The starting design is a 126-residue nanobody that sits against a largely helical surface of its target, a transferase family hexapeptide repeat protein from Fibrobacter. The structures here are computed, and every verdict on binding likewise comes from a prediction rather than a measurement.

Target sequence: MNFSEFKNAIKKQAYIESASEMHIHMHEAVERSRRITAEINGGFHTADELRELFFTLTGQPADKTFALFPPFYADYGQNITVGKNVFINSGCCFQDHGGIEIGDGSLIGQQVCSA

Starting nanobody: EVQLQASGGGLVQAGGSLRLSCAASGRTISDRPMAWFRQAPGKEREFVTAILRSGVPLSYTDSVKGRFTISRDNAKNTVYLEMNSLKPEDTAVYYCATPDRDNNGYIDRPEVYDYWGQGTQVTVSS

Predicted structure:
């Protein structure tokens, strides 16, 4: 089962606990997120680099109005959608199992966690 | 419309080094990520590493961490893979790949990539 199949299973309300392949793909998705957030959080990055890394994590088309101050954490990353002119301040973590949508103009304060 | 040419493979003893090149023609690749994958005999194609359009390297497999370094030279429209401390387990055909547009997607998944090089053989002897 690839990740696209995993997302479709969730959409169809497939029962994750009933499939050992789905457990493996959840683990792989978390590991992918951890690799990308480790890069976001490690060393200095410019605003453009942080933007590119964030949208690599989410898999969405990059939005040049977006800004992020690390550190940042996400369980999957790909279930996060941001609108235009969004700023995420340092220390935020998103548990995006059920999806997280951040609307236009949102200013997310420091150390905000959760879905 | 993008053609990728991977080169620089060869036979090397364990502990040795190689530098692979992936030269692009037909269109510049400076506005998109580039990745290296490898495929050992009888195995599925495996993600090795990628470099973002900004030059930020991303996501190594555990088996190559600390030994392989990806870089890009946008003036030459070329991406490189420096492979050090090579092991017999690194024996594979190495492929470079790039997507059709700058959408990053899941950069470690082959389905994100629209253009693939022909591959270059790396053989590491004991």
């Amino acid at each position: 089962m690839n990740f696209s199949e995993f997302k479709n299973a969730i959409k169809k309300q497939a029962y994750i606990e009933s499939a050992s392949e789905m457990h493996i793909h959840m683990h792989e998705a978390v590991e992918r997120s951890r690799r990308i957030t480790a890069e976001i959080n490690g060393g200095f990055h410019t605003a453009d680099e942080l933007r590119e890394l964030f949208f690599t994590l989410t898999g969405q088309p990059a939005d040049k109005t977006f800004a992020l101050f690390p550190p940042f954490y996400a369980d999957y990353g790909q279930n996060i959608t941001v609108g235009k002119n969004v700023f995420i301040n340092s220390g935020c973590c998103f548990q995006d199992h059920g999806g997280i949508e951040i609307g236009d103009g949102s200013l997310i304060g420091q150390q905000v966690c959760s879905a | 419309e993008v053609q990728l040419q991977a080169s620089g493979g060869g036979l090397v003893q364990a502990g040795g080094s190689l530098r692979l090149s992936c030269a692009a023609s037909g269109r510049t690749i400076s506005d998109r990520p580039m990745a290296w994958f490898r495929q050992a005999p009888g195995k599925e194609r495996e993600f090795v590493t990628a470099i973002l359009r900004s030059g930020v390297p991303l996501s190594y497999t555990d088996s190559v961490k600390g030994r392989f370094t990806i870089s890009r030279d946008n003036a030459k429209n070329t991406v490189y893979l420096e492979m050090n401390s090579l092991k017999p387990e690194d024996t594979a055909v190495y492929y470079c790949a790039t997507p059709d547009r700058d959408n990053n997607g899941y950069i470690d998944r082959p389905e994100v990539y629209d253009y693939w090089g022909q591959g270059t053989q790396v053989t590491v002897s004991s």

Residues are numbered sequentially along each chain, not by an antibody scheme. In CDR2, the binder's L52, R53, S54 and V56 cover an acidic patch around the target's D48, E49 and E52, while L58 and S59 rest against the target's I36 and R35. In CDR3, the binder's G105, Y106 and D108 gather around the target's R32, and I107 meets its T56. Each trial makes a substitution in the reference, the best design so far, and is compared with it.

With S59W, the binder is predicted to hold the target more firmly. The serine in CDR2 reaches only the target's R35, whereas tryptophan lies across R32, R35 and I36. A broad aromatic ring suits the long arginine side chains and the greasy isoleucine, which probably explains the gain. Salt bridges also appear from the binder's D62 and R109 to the target's R35 and E28, respectively, though V56 loses touch with the target's L53. S59W joins the reference.

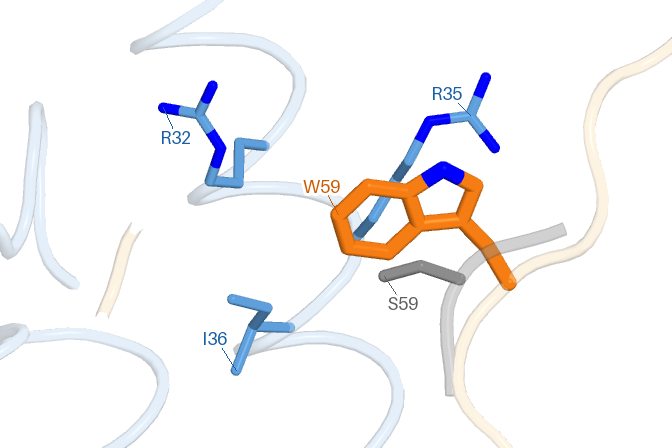
S59W beside the target's R32, R35 and I36, with the old side chain in gray, the new one in orange and target residues in blue. Dashes in these pictures mark polar contacts in a single prediction; a bond that most other predictions lack is treated as absent in the text.

In silico, I107V should leave affinity about where it is. This CDR3 isoleucine now only grazes the target's T56, and valine similarly brushes T56 and R32. The missing methyl group seems to have been contributing little. The reference keeps isoleucine.

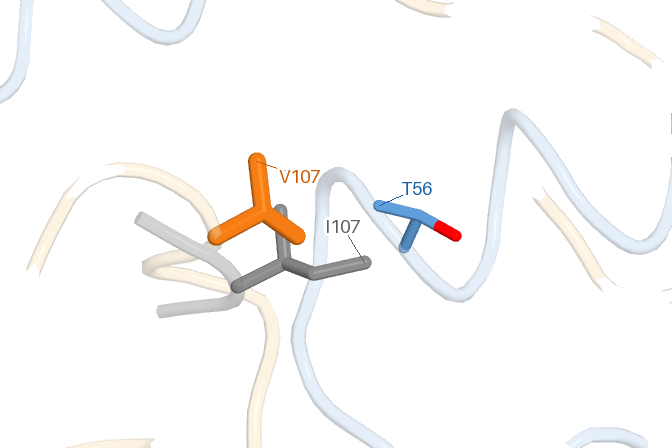
I107V with the target's T56.

The next trial, V56G, is predicted to bind more loosely than the reference. Valine at this CDR2 position nestles against the target's E39, H45 and E49, while glycine keeps only a faint contact with E49. Removing the side chain probably leaves that space unfilled, and the binder's R109 also loses its salt bridge. Valine stays.

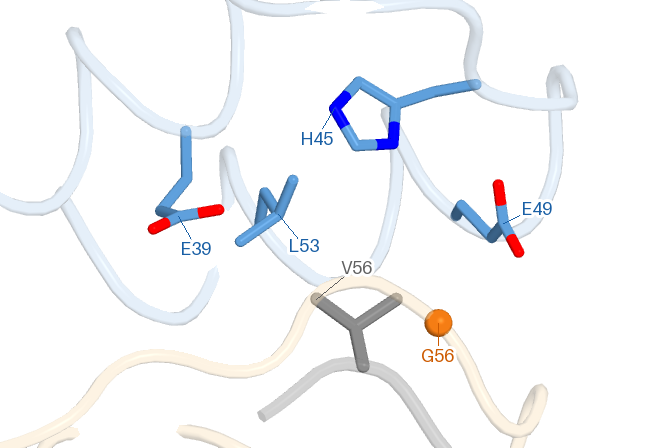
V56G with the target's E39, H45, E49 and L53.

With S54T, the modelled hold on the target is firmer. Serine hydrogen-bonds to the target's E52 through both backbone and side chain. Threonine preserves those bonds and also fits against D48, E49 and E52, so its extra methyl group appears to add packing without sacrificing the hydroxyl. The reference becomes S54T/S59W.

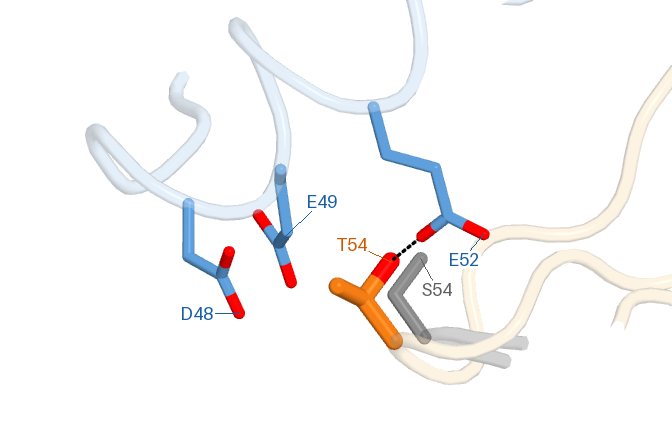
S54T with the target's D48, E49 and E52.

In silico, D108E should raise affinity. Both acids lie against the target's R32 and form a salt bridge with it, so the visible difference is elsewhere in CDR3. The binder's N103 now meets the target's G59 and P61, and N104 gains a backbone hydrogen bond to R32. The longer glutamate may let the loop settle closer while keeping the charge pair. The reference is now S54T/S59W/D108E.

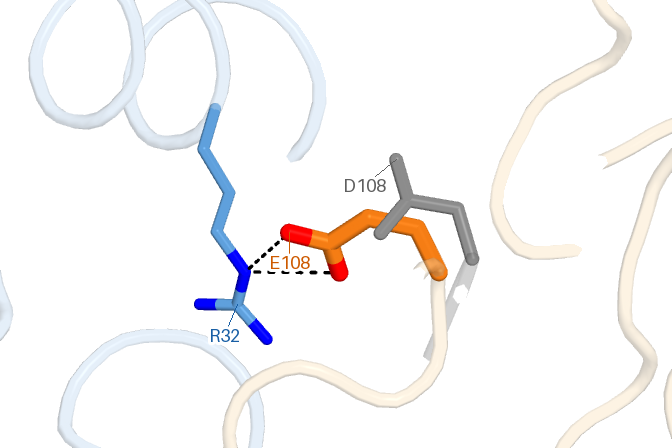
D108E with the target's R32.

I107L comes out as probably a looser binder than the reference. Leucine skims the target's R32 and T56 just as isoleucine does, but the binder's D102 loses the target's P61, and N103 loses both G59 and P61. Isoleucine and valine branch next to the backbone and leucine does not, so that branching may help shape the loop. Leucine is not kept.

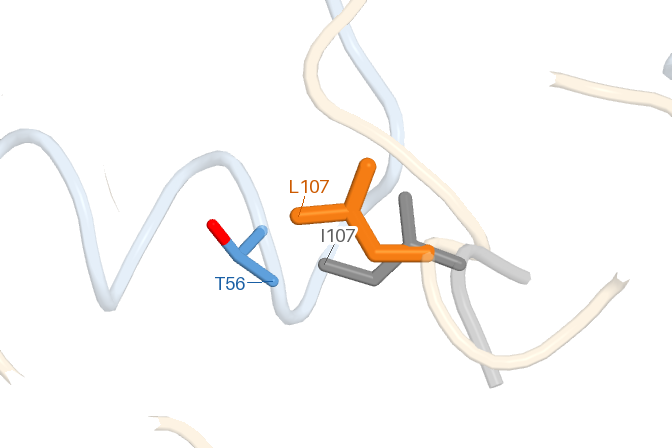
I107L with the target's T56.

With I107P, the binder is expected to hold the target less firmly. Proline actually sits more snugly against the target's T56, but the binder's D102, N103 and N104 each give up a contact. Its ring restricts the backbone, which may cost the loop more than the local contact is worth. Isoleucine remains.

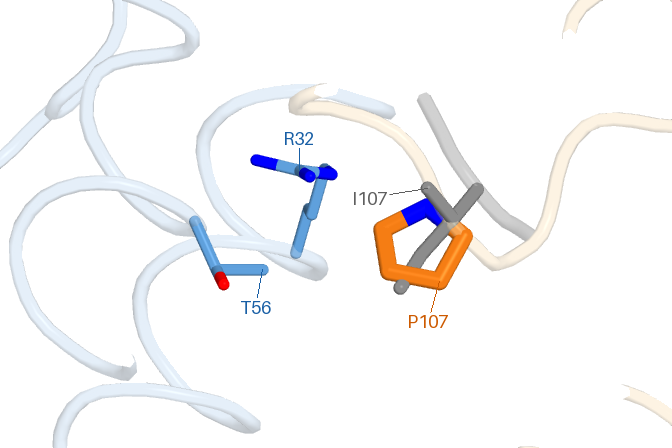
I107P with the target's R32 and T56.

By the prediction, N103T should lower affinity. The CDR3 asparagine lies along the target's G59, Q60 and P61 loop, where threonine finds no lasting contact. Next door, the binder's N104 picks up the target's F55 but loses its hydrogen bonds to R32 and T56. Asparagine's shape and polar amide seem to suit this spot better, and it stays.

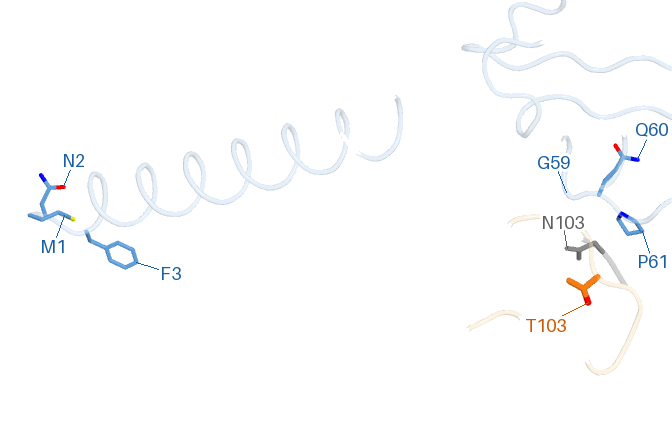
N103T with the target's M1, N2, F3, G59, Q60 and P61.

T54R is predicted to be far looser than the reference. Arginine looks a natural partner for an acidic patch, and it does form a salt bridge with the target's D48. However, the binder's R53 loses its own bridge to D48, and threonine's side-chain hydrogen bond to E52 and close fit against E49 and E52 disappear. The new charge seems merely to displace an existing one, so threonine is retained.

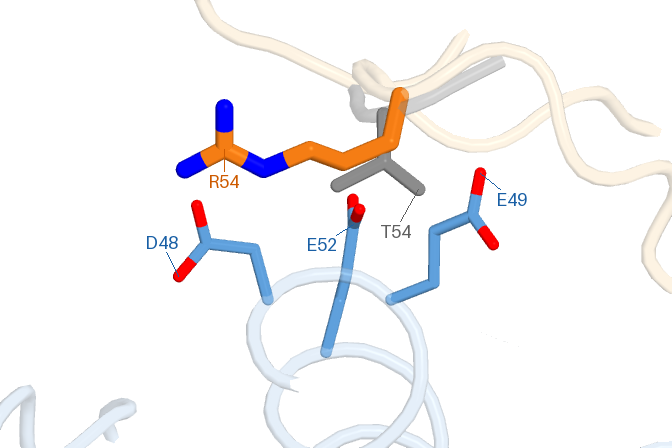
T54R with the target's D48, E49 and E52.

With D102E, the modelled binder holds the target about as firmly as before. The CDR3 aspartate rests on the target's P61, while glutamate lightly touches P61 and A62. Neither has a salt bridge to the target, which may be why the extra length matters little. The reference is unchanged.

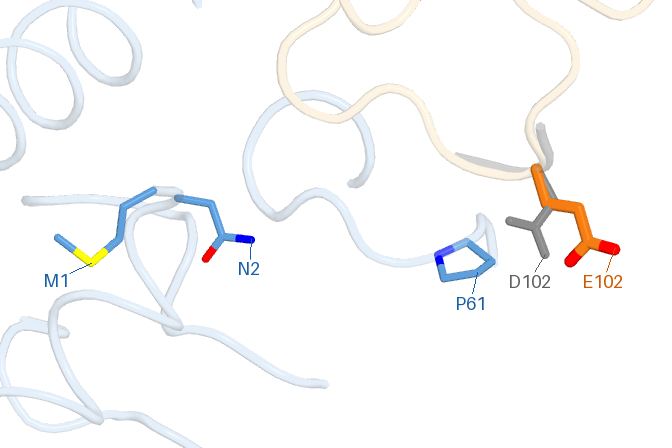
D102E with the target's M1, N2 and P61.

In silico, V56S should lower affinity sharply. Valine in the current reference contacts the target's E39, H45, E49 and L53, but serine only brushes H45 and E49. The binder shifts on the target, and its D102 and N103 lose contacts. A small polar group is apparently a poor stand-in for valine's nonpolar bulk, even among polar neighbours, and it is dropped.

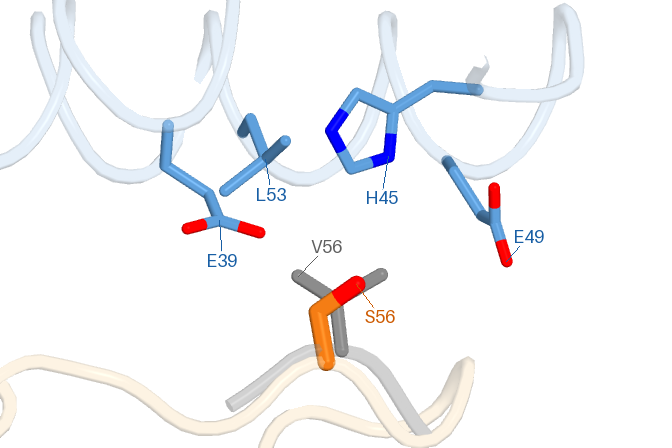
V56S with the target's E39, H45, E49 and L53.

V56P also registers as probably far looser than the reference. Of valine's partners, proline keeps only a glancing contact with the target's E39. The binder again changes position, and its R53 no longer lies against the target's E52. Nonpolar character alone seems insufficient without valine's shape or backbone geometry, so valine stays.

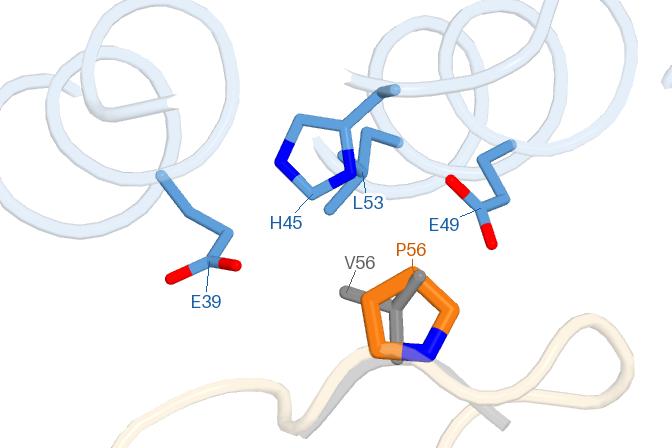
V56P with the target's E39, H45, E49 and L53.

With T54A, the predicted hold is much weaker. Alanine still touches the target's E49 and keeps the backbone hydrogen bond to E52, but it has no hydroxyl for the side-chain bond and no longer fits against D48 or E52. Contacts from the binder's D102 and N103 go too. The hydroxyl looks important, and the reference keeps threonine.

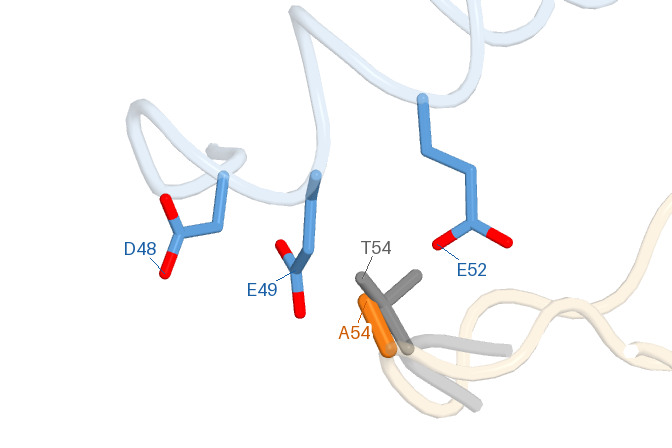
T54A with the target's D48, E49 and E52.

The computation suggests that E111F should greatly lower affinity. Neither glutamate nor phenylalanine at this CDR3 position makes a stable contact with the target, so direct contacts do not explain the result. The binder nevertheless shifts, and its D102 and N103 lose contacts with the target's loop, which suggests an indirect effect on CDR3. Glutamate stays.

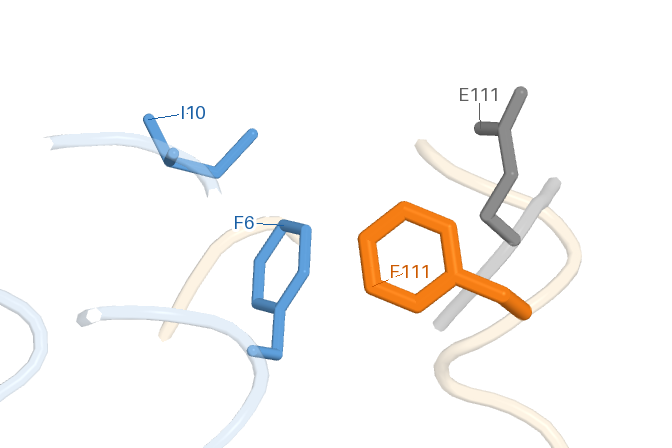
E111F with the target's F6 and I10.

T54S, a return to the starting residue, is predicted to be looser than the reference. Serine keeps the hydrogen bonds to the target's E52 but gives up the close fit against D48, E49 and E52. The binder's R53 gains a salt bridge to E52, while D102 and N103 lose contacts. Serine's smaller penalty compared with alanine suggests that hydroxyl and methyl both contribute, and threonine is kept.

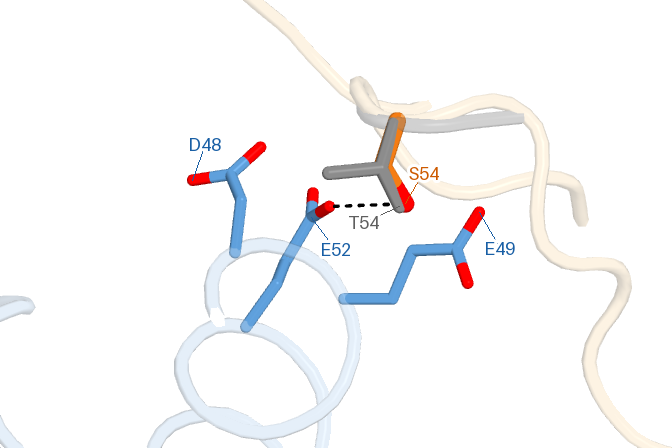
T54S with the target's D48, E49 and E52.

With L58M, the binder is expected to hold the target far less firmly. Leucine in CDR2 only grazes the target's I36 and T56, and methionine grazes I36 and L53, a change too small to explain the drop. However, the binder's W59 loses the target's R32, and N103 loses G59 and P61. Leucine may help position its neighbours, and it remains.

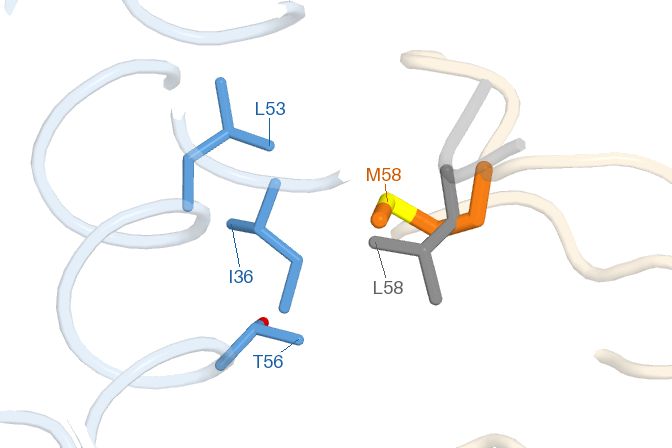
L58M with the target's I36, L53 and T56.

In silico, N103L should lower affinity. Leucine is close to asparagine in size, yet it makes no steady contact with the target's G59, Q60 or P61. As with threonine, the binder's N104 trades its hydrogen bonds for a contact with the target's F55. The binder's D62 also comes near the like-charged E31 of the target. Both replacements point to a role for the amide, and the reference stands.

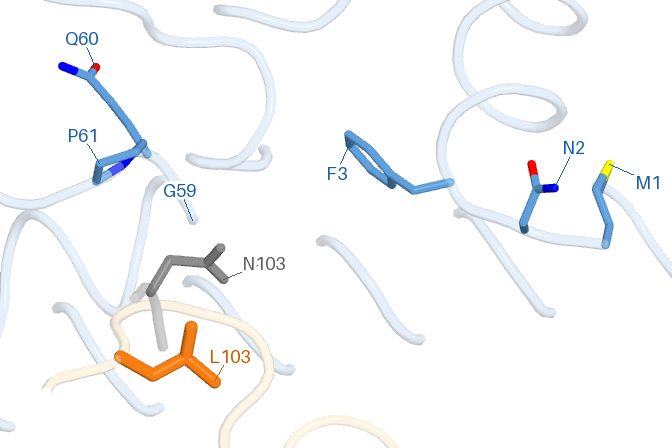
N103L with the target's M1, N2, F3, G59, Q60 and P61.

The best design overall is S54T/S59W/D108E, which is predicted to bind far better than the start, with a confidently modelled interface.

Final nanobody: EVQLQASGGGLVQAGGSLRLSCAASGRTISDRPMAWFRQAPGKEREFVTAILRTGVPLWYTDSVKGRFTISRDNAKNTVYLEMNSLKPEDTAVYYCATPDRDNNGYIERPEVYDYWGQGTQVTVSS

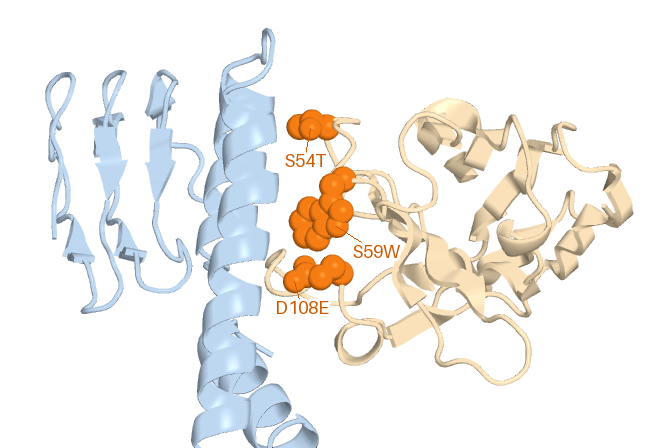
The final complex, with the target in pale blue, the binder in pale orange and the side chains that differ from the start as orange spheres.

For this target, the predictions favor a closely fitted CDR2. That means a large aromatic at binder position 59 over the target's R32, R35 and I36, and valine at 56 against E39, H45, E49 and L53. At 54 they favor threonine, which offers E52 a hydroxyl while adding a little bulk, next to the R53 that pairs with the target's D48.

In CDR3, they favor glutamate at 108 for the target's R32, asparagine at 103 along its G59 to P61 loop, and isoleucine or valine at 107. Either acid serves at 102. The models argue against shrinking 54 or 56, placing proline at 56 or 107, and crowding a second arginine onto the target's D48. They also favor leaving the binder's L58 and E111 in place, since a residue that touches the target little or not at all may still support those that do.